User: What surface does this nanobody cover on its target, a lipocalin/cytosolic fatty-acid binding domain-containing protein from Polyphaga?

Target: MAQMVGKYQHERNENLDEYFQAVGVPYIPRKMMTATSPQMEISVDESQQWTISISSLLRTTVMKFKLGEEYEEHMPGGVVIKSTTVTEDNKLNTTSIGPDGGKVLRTYEFNDAQCILTLKHEKSGVEAKRYFRRFAS

Starting nanobody: QWQLVESGGGLVQAGGSLRLSCTASGFTLNDYIVGWYRQTAGNEREWVAFILSGGTTKYADSVKGRFTISRDNAKNTVYLQMNSLKPEDTAVYYCATYRDVFGIFLQYWGQGTPVTVSS

Reply: The modelled site spans largely hydrophobic helices, neighboring loops, and strands that mix greasy and charged side chains. All structures and binding outcomes here are computed predictions, not laboratory measurements. Numbering runs sequentially along each chain, without an antibody scheme.

User: The start has no reliable pose, so its contacts are unknown. Where does a design with Gly103 to Gln and Phe105 to Tyr, both in the binder's CDR3, land relative to it?

Reply: Below it in predicted binding, so the start stays. The pose is still uncertain, leaving no contacts to explain the drop.

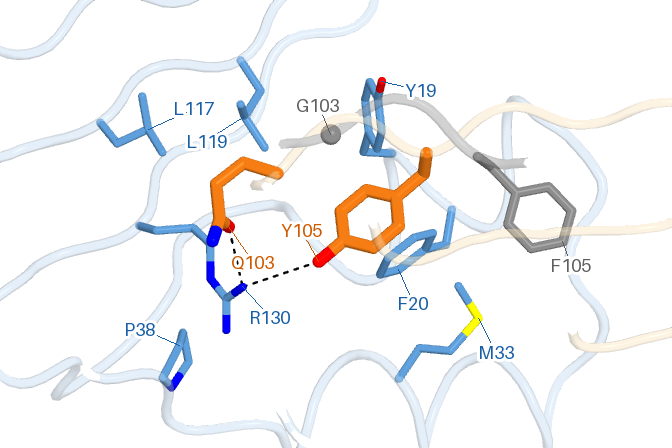
Gly103 to Gln and Phe105 to Tyr, with old side chains gray, new ones orange, and target residues, including Tyr19, Phe20 and Met33, blue. Throughout, dashed lines are the polar contacts of just the one model drawn; the discussion ignores those that don't recur across predictions.

User: Phe27 to Leu in CDR1 and Val101 to Tyr in CDR3, again with no known contacts: keep or toss?

Reply: Keep; predicted binding improves, and a clear pose emerges. Binder Leu27 rests against target Pro76. Binder Tyr101 meets target Thr61, Glu73 and Ile81, hydrogen bonding to the glutamate. A ring with a hydroxyl plausibly suits that mixed surface, but neither swap can take sole credit.

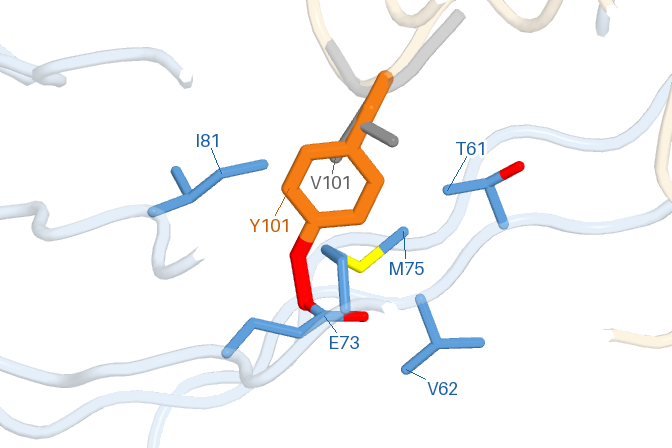
Val101 to Tyr beside target Thr61, Glu73 and Ile81.

User: The backbone of binder Gly103 now hydrogen bonds to target Tyr19. How does Gly103 to Gln alone stack up against the best design so far?

Reply: Far behind it in the predictions, with no dependable pose. Glycine stays; the loop may need its small size or unusual backbone freedom.

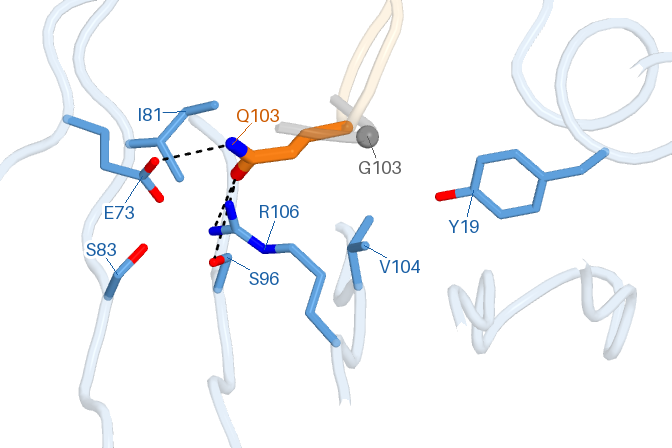
Gly103 to Gln with target Tyr19, Glu73 and Arg106.

User: In CDR3, Tyr108 hydrogen bonds to the backbone of target Pro76. Would Tyr108 to Arg compromise the binder's hold?

Reply: Yes, the predicted hold weakens greatly and the pose becomes uncertain, so tyrosine stays. Arginine can donate hydrogen bonds too, but perhaps a rigid ring positions the donor better.

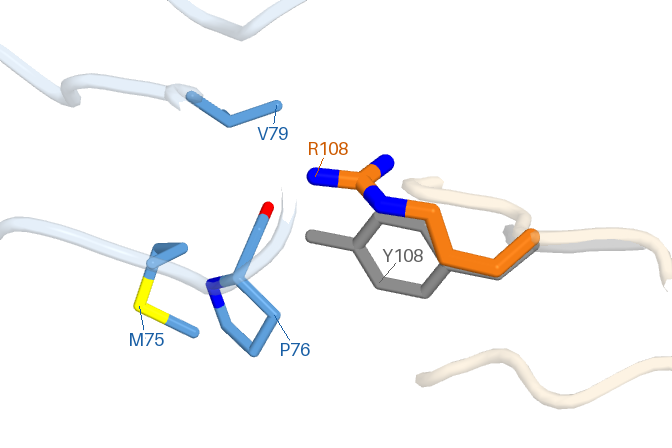
Tyr108 to Arg, laid onto the earlier pose, near target Met75, Pro76 and Val79.

User: The backbone of CDR1's Asp31 bonds to target Arg59, and CDR3's Asp100 lies against target Phe20 and Met33. Where does Asp31 to Glu plus Asp100 to Arg land?

Reply: Far below the best design so far in computed binding, so both are dropped. No clear pose remains. A long, positive arginine might crowd the target's helices, though either swap could be responsible.

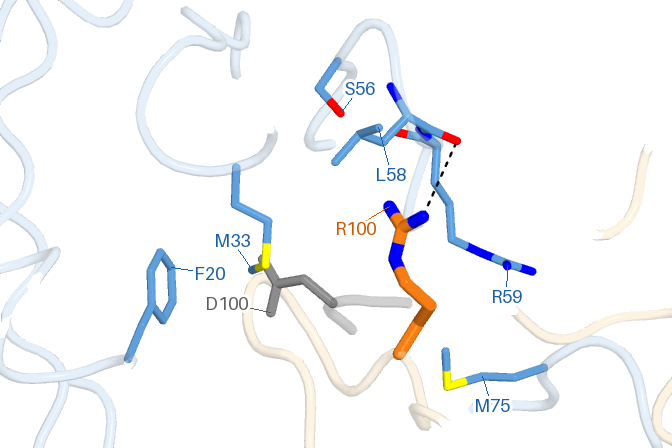
Asp100 to Arg with target Phe20, Met33 and Arg59.

User: In CDR2, Phe50 presses against target Ile28 and Pro29. Phe50 to Tyr: keep or toss?

Reply: Toss; predicted binding worsens sharply, and the binder cannot be placed reliably. The only addition is a hydroxyl, which may find neither room nor a partner on this hydrophobic helix.

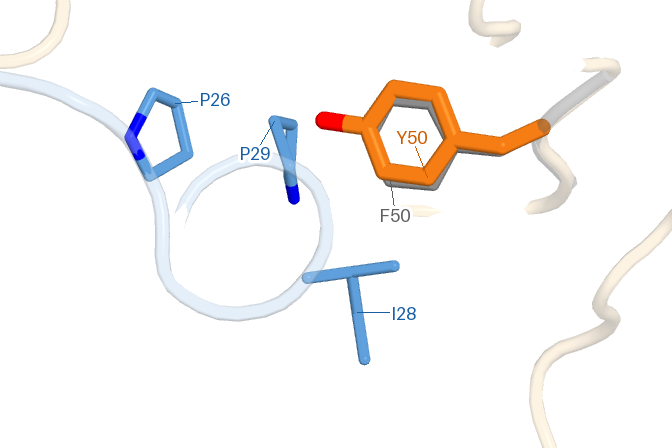
Phe50 to Tyr, laid onto the earlier pose, beside target Pro26, Ile28 and Pro29.

User: CDR2's Ser53 grazes target Leu58, while CDR3's Arg99 touches target Arg59 despite their like charges. How does Ser53 to Arg with Arg99 to Trp stack up?

Reply: Behind the best design so far, as modelled, so neither carries forward. The pose is unresolved. The pair removes one positive charge near target Arg59 but may introduce another, and the separate effects are unknown.

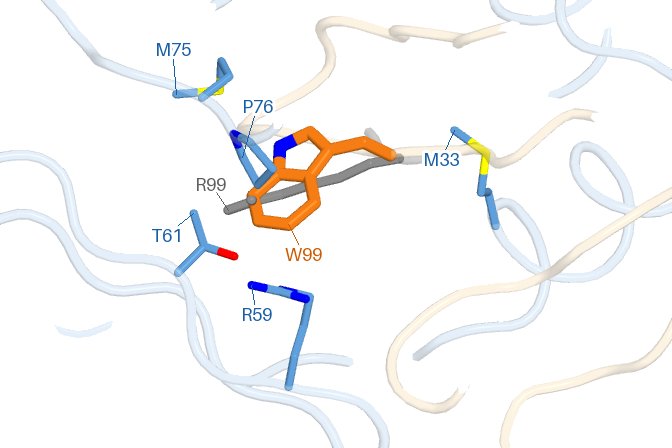
Arg99 to Trp near target Arg59, Thr61 and Met75.

User: Tyr32 in CDR1 only brushes target Pro76. Would Tyr32 to His compromise the hold?

Reply: Yes, it is predicted to, and tyrosine stays. The pose turns uncertain, which so light a contact does not explain.

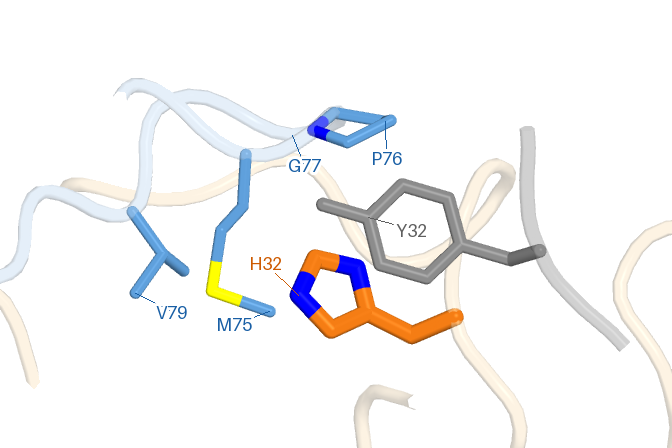
Tyr32 to His near target Met75, Pro76 and Gly77.

User: CDR3's Tyr98 sits against target Pro26 and Pro29. Where does Tyr98 to Leu land relative to the best design so far?

Reply: Above it in predicted binding, so leucine carries forward. It touches only target Pro29. Binder Lys58 gains contact with target Ile28, while binder Asp31 loses its bond to target Arg59 and binder Leu52 leaves target Leu58. The binder may settle differently, but these contacts do not clearly explain the gain.

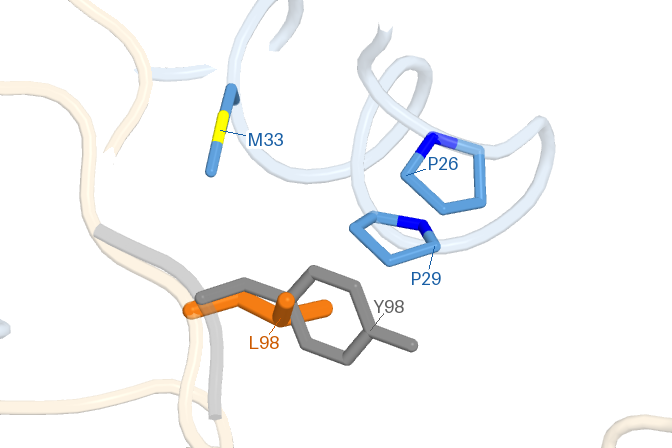
Tyr98 to Leu beside target Pro26, Pro29 and Met33.

User: Binder Ser53 skims target Leu58, and binder Leu98 touches target Pro29. Ser53 to Asp with Leu98 to Tyr: keep or toss?

Reply: Keep both; computed binding improves. Binder Asp53 hydrogen bonds to target Ser56 and forms a salt bridge with target Arg59. Binder Tyr98 again spans both prolines, the bond from binder Asp31 returns, and binder Lys58 leaves target Ile28. Only Asp53 separates this design from the earlier best carrying Tyr98, which suggests that complementing the target's positive charge helps.

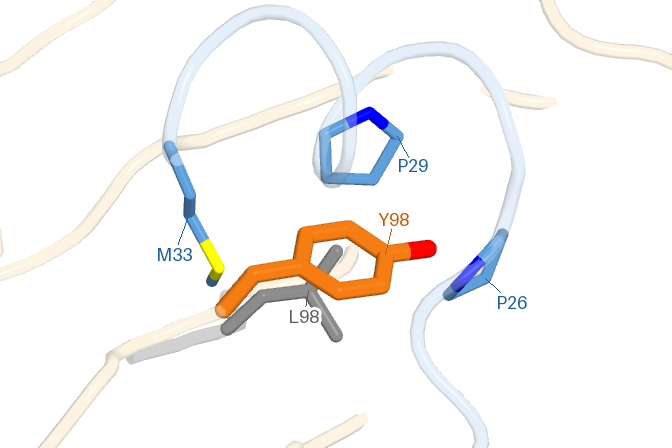
Leu98 to Tyr beside target Pro26, Pro29 and Met33.

User: Binder Phe50 now covers target Ile28, Pro29 and Met32. How does Phe50 to Trp stack up?

Reply: Far behind the best design so far in predicted binding, so phenylalanine stays. Tryptophan touches the same residues, but binder Asp31 loses its bond to target Arg59, and binder Phe105 leaves target Val23. Taken with the tyrosine result, this suggests little room for anything larger than phenylalanine.

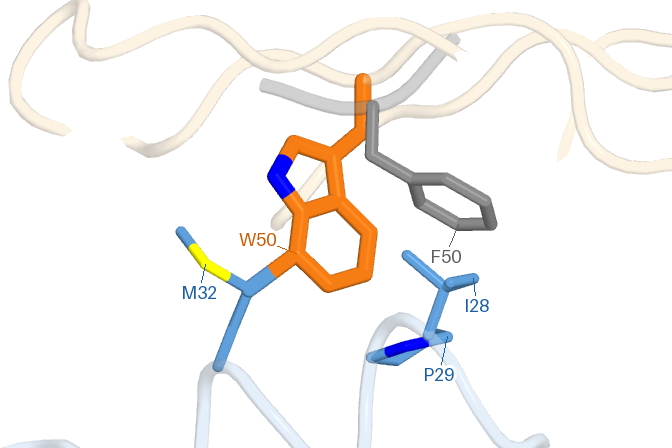
Phe50 to Trp against target Ile28, Pro29 and Met32.

User: CDR2's Gly54 lightly touches target Leu58, and binder Gly103 bonds to target Tyr19. Would Gly54 to Asp with Gly103 to Asn compromise the hold?

Reply: Yes, severely, according to the predictions, so both glycines stay. Binder Asp54 finds no steady partner, and binder Asn103 meets target Leu119 instead. Binder Ile33 loses target Pro29 and Met32, and binder Arg99 loses its hydrogen bond to target Thr61. As with glutamine, a side chain at 103 may displace the loop, although Asp54 could contribute.

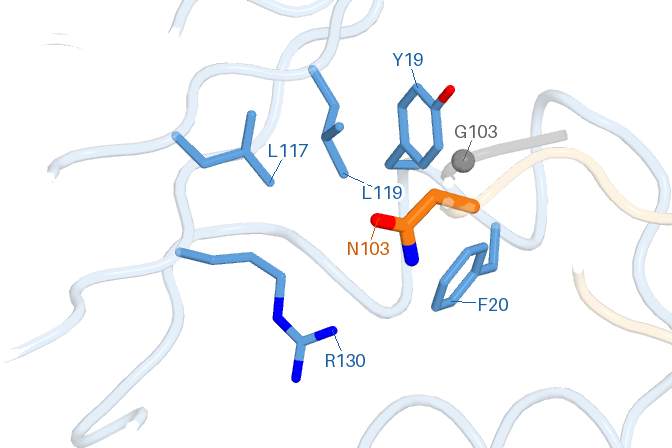
Gly103 to Asn near target Tyr19, Phe20 and Leu119.

User: Binder Gly54 still grazes target Leu58, and binder Tyr101 contacts target Thr61, Glu73, Met75 and Ile81. Where does Gly54 to Lys with Tyr101 to Thr land?

Reply: Far below the best design so far in modelled binding; neither swap stays. Binder Lys54 hydrogen bonds to the backbone of target Ser56, but binder Thr101 retains only target Ile81. Binder Ile33 and Tyr98 also lose contacts. Threonine is probably too short to bond to target Glu73, though the lysine may share the blame.

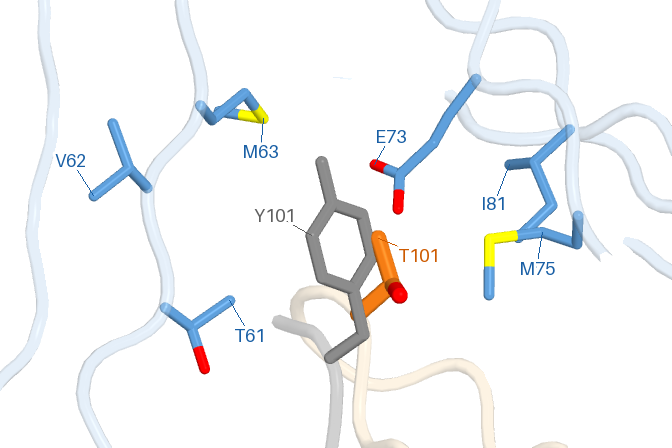
Tyr101 to Thr with target Thr61, Glu73, Met75 and Ile81.

User: CDR2's Leu52 leans on target Met32. Leu52 to Ser: keep or toss?

Reply: Keep; predicted binding improves. Serine still touches target Met32, and binder Lys58 regains target Ile28. Binder Asp31 loses its bond to target Arg59, and binder Phe105 leaves target Pro26. A smaller side chain may let CDR2 sit more comfortably on the helix, but the contacts are inconclusive.

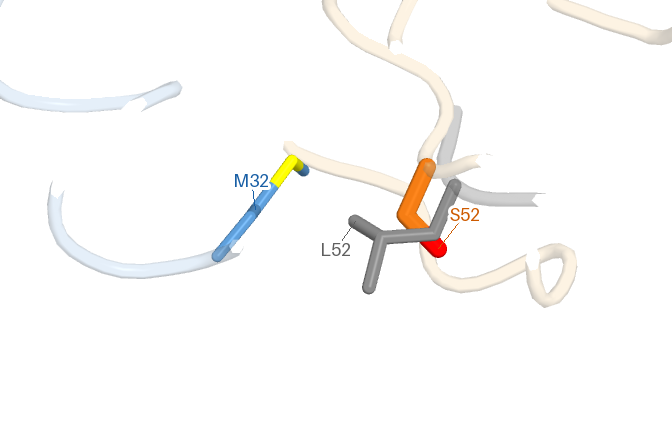
Leu52 to Ser beside target Met32.

User: In CDR1, Asn30 bonds through its backbone to target Arg59, which binder Asp31 just brushes. How does Asn30 to Asp with Asp31 to Tyr stack up?

Reply: Ahead of the best design so far in predicted binding, so both stay. Binder Asp30 keeps the backbone bond and adds packing and a salt bridge with target Arg59, while binder Tyr31 lies against that arginine. Binder Asp53 gives up its own packing and salt bridge there, and binder Ile104 gains target Pro99. An acid and an aromatic ring plausibly suit arginine's flat, charged tip, though neither swap is assessed alone.

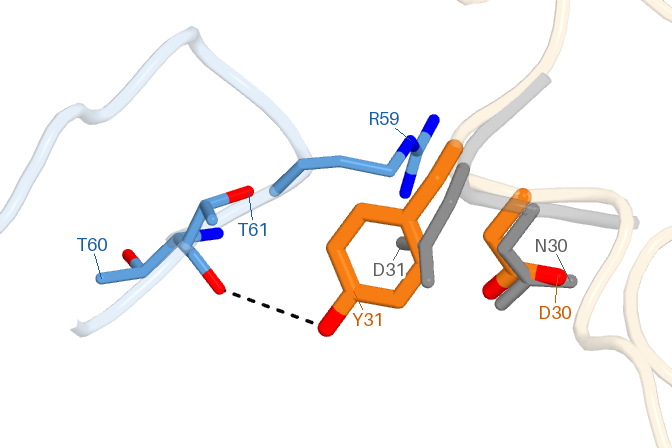
Asn30 to Asp and Asp31 to Tyr beside target Arg59, Thr60 and Thr61.

User: Which design ranks highest overall?

Reply: The one carrying Phe27 to Leu, Asn30 to Asp, Asp31 to Tyr, Leu52 to Ser, Ser53 to Asp and Val101 to Tyr. It has a confidently modelled interface and far better predicted binding than the start.

Its sequence: QWQLVESGGGLVQAGGSLRLSCTASGLTLDYYIVGWYRQTAGNEREWVAFISDGGTTKYADSVKGRFTISRDNAKNTVYLQMNSLKPEDTAVYYCATYRDYFGIFLQYWGQGTPVTVSS

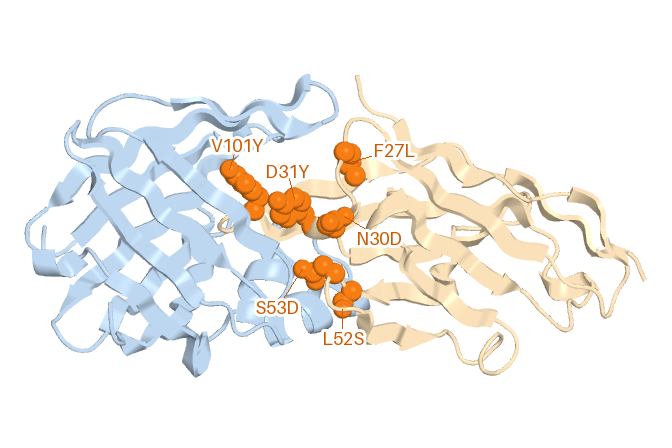
The whole complex, with the target pale blue, the binder pale orange, and side chains that differ from the start as orange spheres.

User: What does this target want from a binder?

Reply: The predictions favor a CDR3 rich in aromatic and hydrophobic side chains. Binder Tyr101 and Phe102 cover the strands, with the tyrosine bonding to target Glu73. Binder Tyr98 and Phe105 cover the helical region, Ile104 and Leu106 add greasy packing, and Tyr108 joins Leu27 at target Pro76. Elsewhere on the binder, they favor phenylalanine at 50, serine over leucine at 52, and an acid within reach of target Arg59, from position 30 or 53.

They disfavor a side chain at binder position 103, anything bulkier at 50, arginine at 108 and histidine at 32. Shortening Tyr101 or placing arginine at 53 or 100 also looks unfavorable, though that evidence comes only from paired swaps.